Nanobody substitutions at a strand and helix surface of a restriction endonuclease

An exposed strand edge beside a helix poses a double chemical problem: a binder must satisfy backbone hydrogen bonds with strict geometry while fitting a mixture of nonpolar, polar and charged side chains. Here that surface belongs to a restriction endonuclease from Flavobacteriales, possibly a single domain of it, and the binder is a nanobody.

Target sequence: MIQTIENPETVKELLESIVTHLENRGYENIKADHPDYETPTKFIQQNDESELIPDVTARRNGSKYYFEIAQKTDKKDELVSKWKLLATMAHIKNSQFKVFVPHGSMQFTRRILKQNNIDAGVVSI

Starting nanobody: EVQLVESGGGLVQPGGSLRLSCAASGRIFSINVMGWYRQAPGKGRELVAGITSSLRPMGYADSVKGRFTISRDNAKNTLYLQMNSLRPEDTAVYYCAFEDFLPDEDVVYVSNYWGQGTLVTVSS

Here is the predicted structure of the unmutated complex.
Amino acid sequence: MIQTIENPETVKELLESIVTHLENRGYENIKADHPDYETPTKFIQQNDESELIPDVTARRNGSKYYFEIAQKTDKKDELVSKWKLLATMAHIKNSQFKVFVPHGSMQFTRRILKQNNIDAGVVSI
Amino acid sequence: EVQLVESGGGLVQPGGSLRLSCAASGRIFSINVMGWYRQAPGKGRELVAGITSSLRPMGYADSVKGRFTISRDNAKNTLYLQMNSLRPEDTAVYYCAFEDFLPDEDVVYVSNYWGQGTLVTVSS
């Protein structure tokens, strides 16, 4: 059991830990929404031209996987819309959408997923 | 532009059946997902079931498994939901939704469409 103690607040440190986690588990072609990585394929909502970039994507055994880092937010509607889209796309690709959850965000994450019927794996970090 | 029209709702006794239909018109890409959602009074909208353009069902809500069947007729651009063994807790406005994905080099364009809803009431 990994106990997530008050990690540094930067997404960069969490992202680097997640990338290492994925590499150790055989994921390849890891892309991330961060300057040090190749940017994941973005989604453009045609009705308002808003852009949506997954936090992390990777491939394993020929399947593309989608990953997000859970952070508490007051903008729950935007988060729900993003996670629903990623879960749908994972299903189309016969893969999975997974959420990495830092210490202190698990209850928030599980509530969002349950209340919105979002099919996602949950990984504590 | 895609338009979605639901039909088939109504009042039905517990244990009864209804078949919902959703006719889609307009430009449709080959990569897409259609789904049924429902919203009960005082609750949020929840996914009931989805189905891909290759006719693969995408997860049924636990509360409807074994009772509801999603299907689609791609030639008619029509989505169906067969609802059997209806219960009072199935009472809701049922919405058809369509999510269309168009890959284009470095991006995926996403279009989301919703119907106006059809009311299903399950009551004695």

All structures and effects come from comparing computer predictions, and none is measured. Numbering runs sequentially along each chain, without an antibody scheme. Substitutions are always in the binder, and the residues they touch are the target's.

The first variant makes N112M in CDR3, replacing an asparagine that hydrogen-bonds to target Q45. Predicted affinity rises over the starting design, and this becomes the running best. The methionine finds no lasting partner, and binder S111 loses its hydrogen bond to target Q46, so the contacts do not explain the gain.

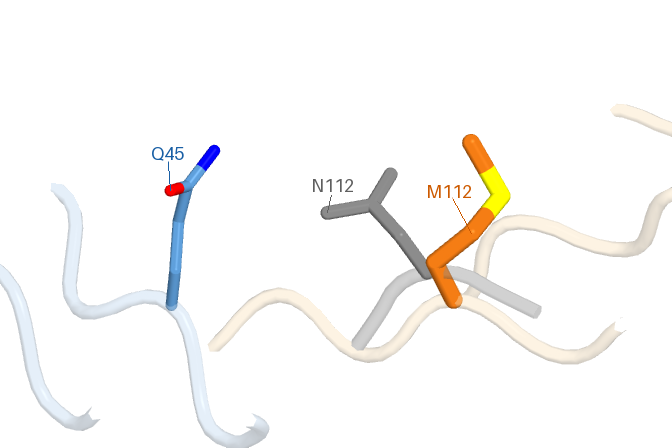
N112M beside target Q45, with the old side chain gray, the new one orange and the target's residues blue. Throughout, dashed lines are the polar contacts of just the one model drawn; some don't hold up in repeat predictions, and the text doesn't count them.

Next, I31L in CDR1 is paired with E99Q in CDR3. The isoleucine rests on target I92, while the glutamate grazes L85 and T88 on the same helix. The pair is predicted to be beneficial and is kept. L31 still meets I92, and Q99 grazes only T88. Binder F101 gains target F43, while binder V33 loses I92. Removing a charge beside a nonpolar patch may help, though neither substitution is tested alone.

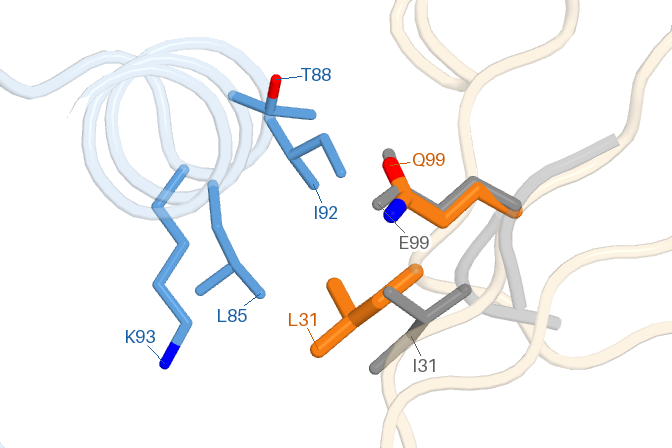
I31L and E99Q with target L85, T88, I92 and K93.

S54L changes a CDR2 serine at the fringe of target H91 and I92. With it come V107E and Y109Q in CDR3, where the valine lies against K42 and I44 and the tyrosine against I44 and Q46. Computed binding goes down sharply. L54 only brushes I92, E107 retains the valine's partners, and Q109 hydrogen-bonds to Q46 but leaves I44. Poorer nonpolar cover for target I44 is a plausible cause.

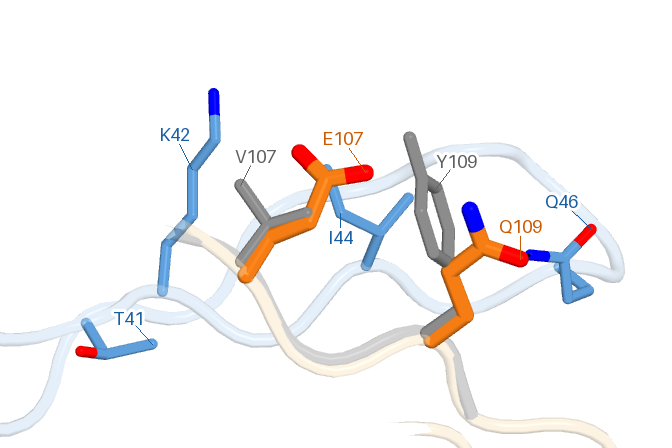
V107E and Y109Q with target T41, K42, I44 and Q46.

Another variant combines T52D and S53N in CDR2 with P103E in CDR3. The threonine sits against target H91 and I92, the serine skims I92, and the proline has no consistent partner. It comes out ahead in the prediction, and all three substitutions carry forward. D52 hydrogen-bonds to H91, N53 remains peripheral, and E103 forms a salt bridge with target K93. Either new polar pairing could account for the gain.

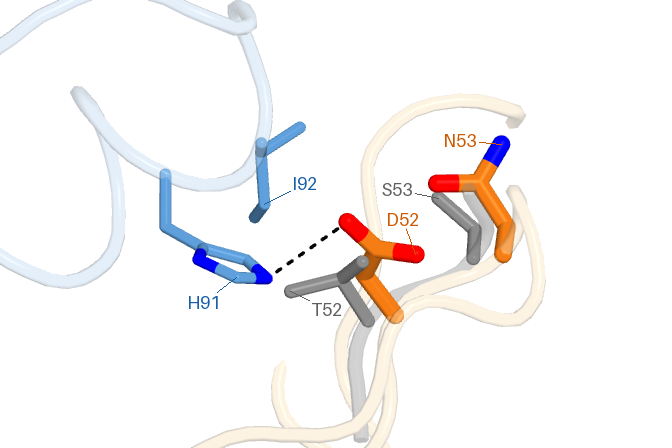
T52D and S53N beside target H91 and I92.

R56G, D106N and V107I are tried together. The CDR2 arginine hydrogen-bonds to target N94 and the backbone of H91 and I92. In CDR3, the aspartate lightly touches T41 and K42, and the valine contacts K42 and I44. Predicted affinity falls. G56 scarcely reaches H91 and I107 keeps only I44, although N106 adds hydrogen bonds to T41 and the K42 backbone. Losing the arginine's network probably outweighs these additions.

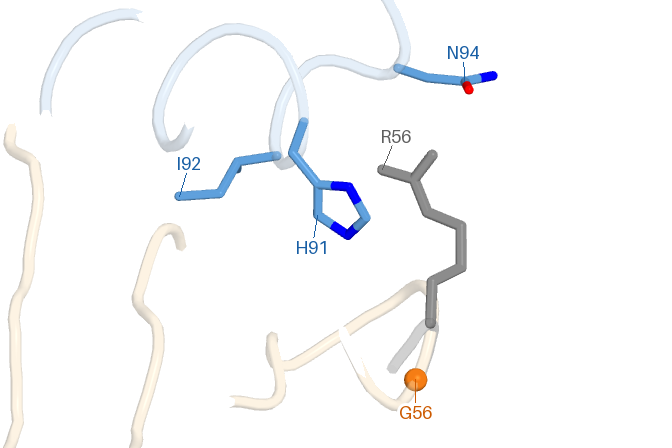
R56G with target H91, I92 and N94.

V108P alters a CDR3 residue that pairs its backbone with target K42 and I44 and sets its side chain against F43 and M89. This single substitution is predicted to be strongly deleterious, and the nanobody can no longer be placed reliably. Proline has no amide hydrogen to donate and restricts backbone shape, so it likely breaks the pairing along the strand edge.

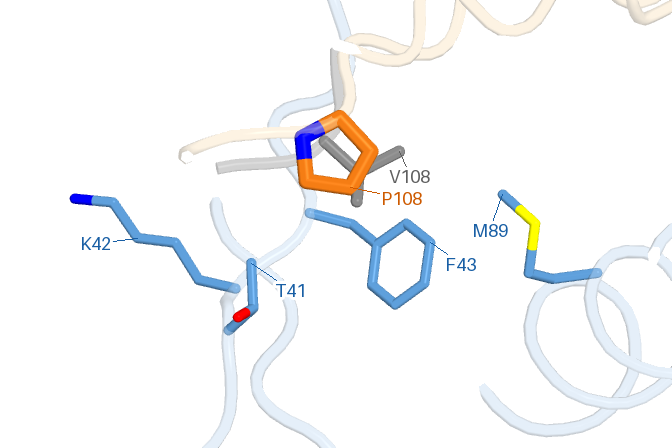
V108P with target T41, K42, F43 and M89.

N32A in CDR1 accompanies F101Y and E103Q in CDR3. The asparagine just reaches target I92, the phenylalanine nestles among F43, L85, T88, M89 and I92, and the glutamate pairs with K93. The variant comes out far behind in the prediction. A32 has no stable contact, Y101 retains only M89 and I92, and Q103 merely grazes K93. Binder R56 also loses some contacts. A hydroxyl may be costly to bury in this patch, but its effect cannot be separated from the lost salt bridge.

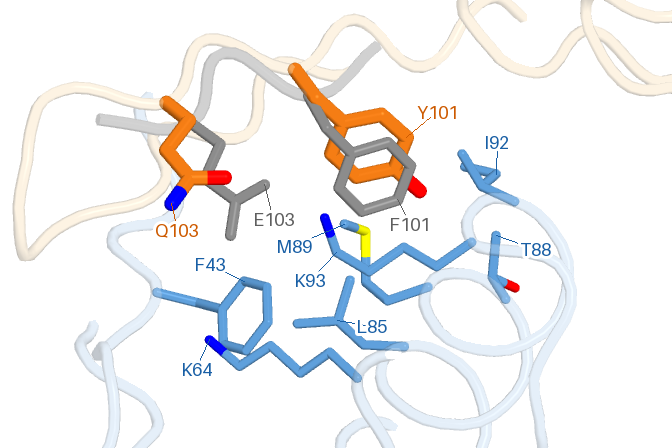
F101Y and E103Q with target residues including F43, L85, M89, I92 and K93.

L31H, R56P and F101E span all three CDRs. The leucine touches target I92, the arginine engages H91, I92 and N94, and the phenylalanine fills the patch between F43 and the helix. Computed binding drops steeply, with no dependable placement from which to read contacts. Burying a carboxylate, putting proline in the arginine's place and making position 31 more polar could each contribute.

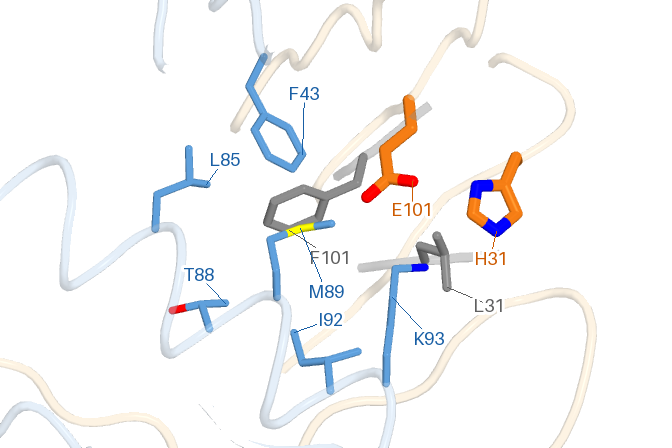
F101E and L31H with target F43, L85, T88, M89, I92 and K93.

M58I changes a CDR2 methionine lying against target H91. Alongside it, Y109F and S111A remove hydroxyls from the tyrosine over I44 and Q46 and from the serine, which again hydrogen-bonds to Q46 in the running best. The set is predicted to be deleterious. I58 keeps H91, F109 keeps only I44, and A111 touches Q46 without the bond. Binder R56 loses a backbone bond to H91, and F101 loses F43. Target Q46 may prefer polar neighbors, though the losses extend beyond it.

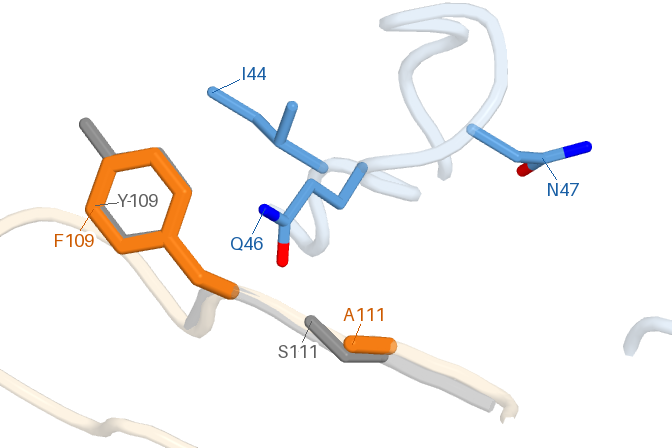
Y109F and S111A with target I44, Q46 and N47.

D106G and V107T replace the aspartate on the margin of target T41 and K42 and the valine against K42 and I44. Predicted affinity is essentially unchanged, so the running best stands. G106 makes a backbone hydrogen bond with K42, and T107 holds I44 alone. Binder E103 gains target M89 while V110 loses F43. Small gains and losses may cancel, with threonine preserving valine's branched shape.

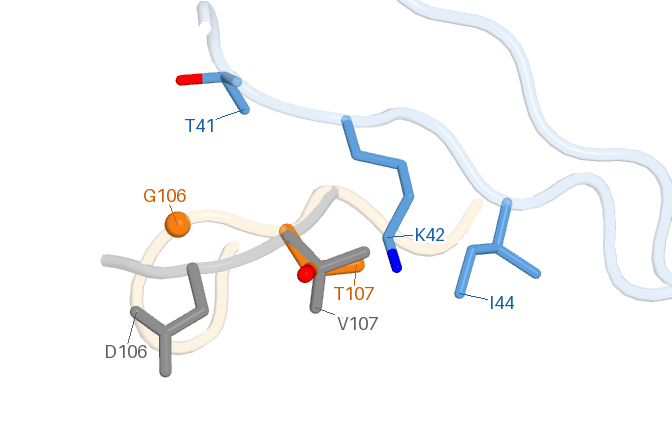
V107T and D106G with target T41, K42 and I44.

D106G returns with F29Y and V33A in CDR1 and M112D in CDR3. The old D106 skims target T41 and K42, F29 has no regular partner, V33 leans on T88, and the M112 backbone now hydrogen-bonds to N47. Computed binding goes up, and all four join the running best. D112 keeps the N47 bond and adds one to Q45, while Y29, A33 and G106 make little or no contact. The backbone of binder framework residue L47 also gains a hydrogen bond to target N117. The added bonds may help, but no substitution can be credited individually.

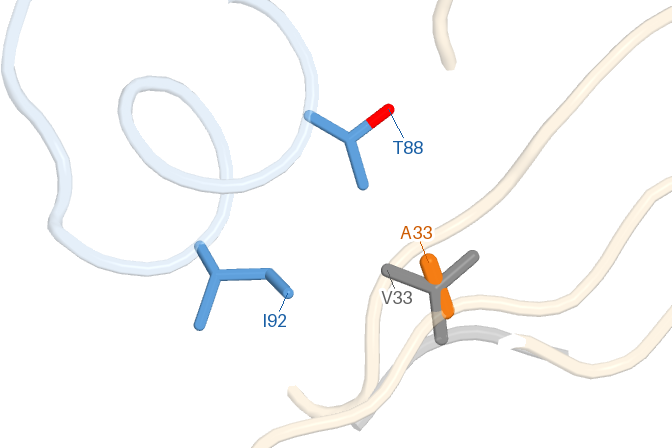
V33A beside target T88 and I92.

The next variant carries G59F, F101L and D112Q. The CDR2 glycine is at the edge of target N117, the phenylalanine bridges F43 and the helix, and the aspartate bonds to Q45 and N47. It comes out behind in the prediction. F59 settles against N117 and binder M58 gains T88, but L101 reaches only M89 and Q112 makes no persistent contact. Leucine seems too small to span the patch, and the lost bonds may add to the cost.

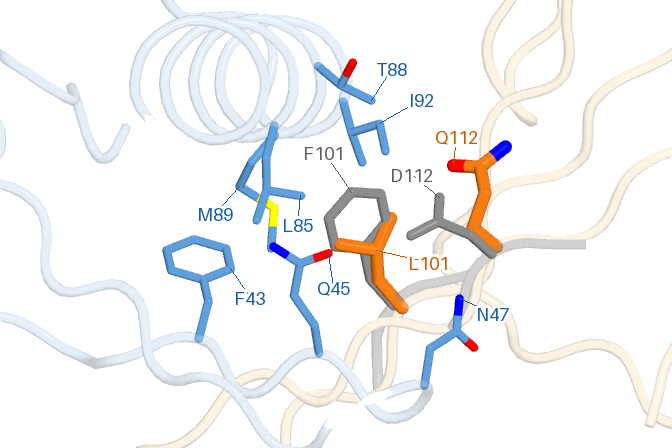
F101L and D112Q with target residues including F43, Q45, N47 and M89.

F101Y, G106L, V108T and D112E all lie in CDR3. Beforehand, F101 occupies the nonpolar patch, G106 skims target T41 and K42, V108 pairs with the strand edge and touches F43 and M89, and D112 bonds to Q45 and N47. Predicted affinity falls by a wide margin. Y101 holds only I92, L106 stays peripheral, T108 keeps the pairing but loses M89, and E112 hardly reaches N47. Tyrosine again accompanies a shrunken contact area at 101, suggesting a poor fit without isolating it.

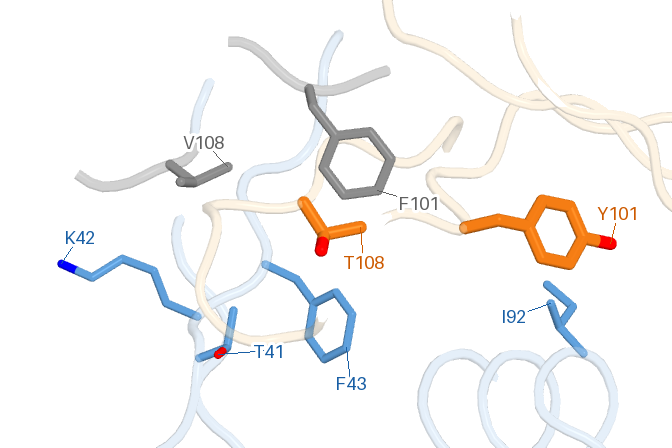
F101Y and V108T with target T41, K42, F43 and I92, the old binder laid onto the new pose.

E103D shortens the partner of target K93, while V110F enlarges a CDR3 valine that touches F43, Q45 and L85 and pairs its backbone with I44 and Q46. The combination is predicted to be neutral and is not kept. The salt bridge and backbone pairing survive, and F110 adds packing against target I44 and L52. Binder D112 loses its bonds to Q45 and N47, which may offset that gain.

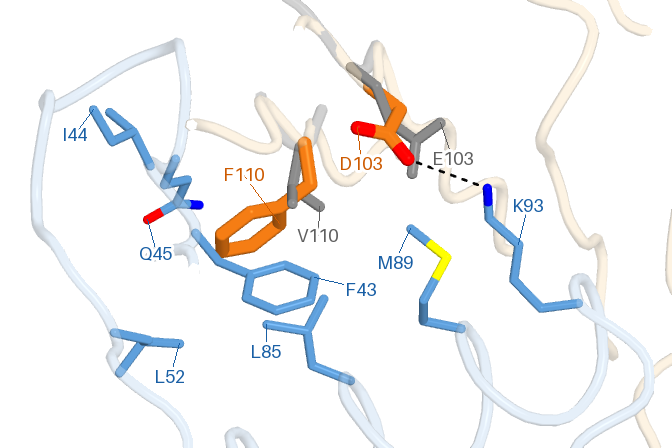
V110F and E103D with target residues including F43, I44, Q45, L52 and K93.

D52Q, F101N and Y109N put amides in place of the aspartate bonded to target H91, the phenylalanine in the nonpolar patch and the tyrosine over I44 and Q46. The prediction puts this variant far behind, and yields no trustworthy arrangement of the complex. Removing both aromatic rings probably sacrifices much of the buried surface, though no contacts are available to confirm it.

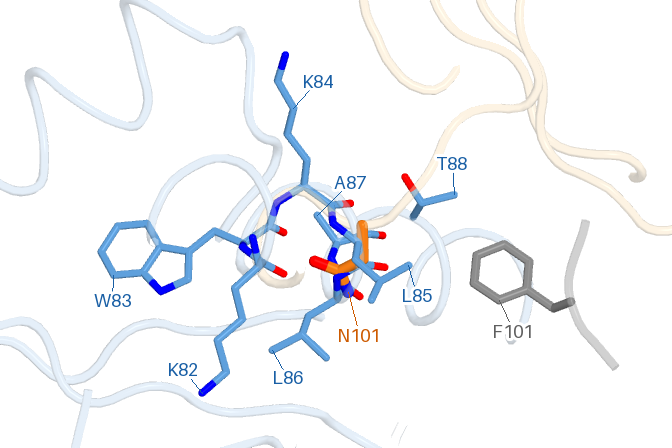
F101N with target residues K82 through T88, the variant laid onto the earlier design's pose.

D52E and R56L in CDR2 are combined with V108D and V110L in CDR3. The aspartate and arginine both engage target H91, while the valines pair with the strand edge and flank F43. Computed binding goes down greatly, and the nanobody's position becomes uncertain. A charge beside target F43 and M89 is a likely liability, as is losing the arginine's hydrogen bonds, but the four effects cannot be separated.

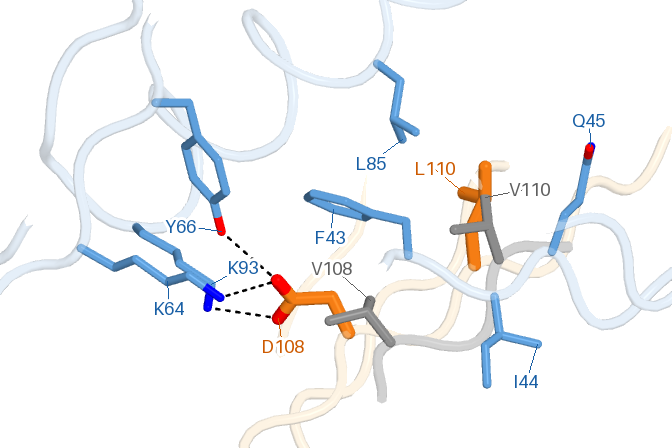
V110L and V108D with target residues including F43, I44, Q45 and L85.

The best design overall is the variant that adds F29Y, V33A, D106G and M112D. Relative to the start it carries F29Y, I31L, V33A, T52D, S53N, E99Q, P103E, D106G and N112D. Its predicted affinity is far higher, and its interface is modelled with confidence.

Final nanobody: EVQLVESGGGLVQPGGSLRLSCAASGRIYSLNAMGWYRQAPGKGRELVAGIDNSLRPMGYADSVKGRFTISRDNAKNTLYLQMNSLRPEDTAVYYCAFQDFLEDEGVVYVSDYWGQGTLVTVSS

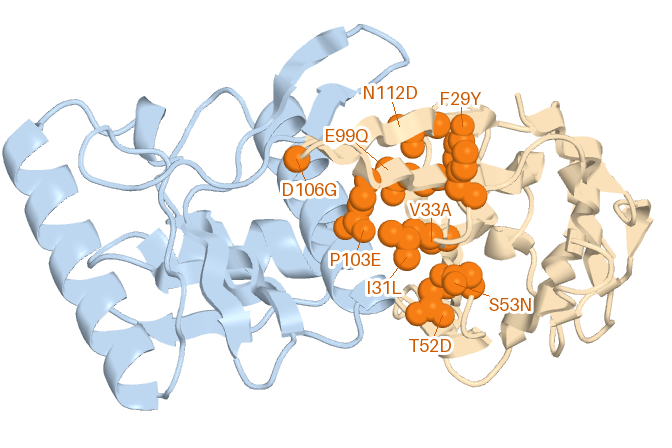
The final complex, with the target pale blue, the binder pale orange and side chains that differ from the start as orange spheres.

The predictions favor a CDR3 that pairs its backbone with target K42, I44 and Q46 through binder positions 108 and 110, with nonpolar side chains facing F43. Valine suits both, and phenylalanine appears tolerated at 110. They also favor phenylalanine at 101, spanning target F43, L85, T88, M89 and I92. Every variant replacing it falls behind, although each carries other substitutions too.

Around this core, the favored binder has D52 and R56 at target H91, an acid at 103 for K93, Y109 and S111 at Q46, and D112 near Q45 and N47, though methionine at 112 also improves on the original asparagine. L31 covers target I92, and framework residues L47 and D62 add a backbone hydrogen bond to target N117 and a salt bridge with target K114. The clearest thing to avoid is proline at 108. On the less direct evidence of combined substitutions, the predictions also disfavor smaller or more polar residues at 101, acids at 107 or 108, and giving up R56 or Y109.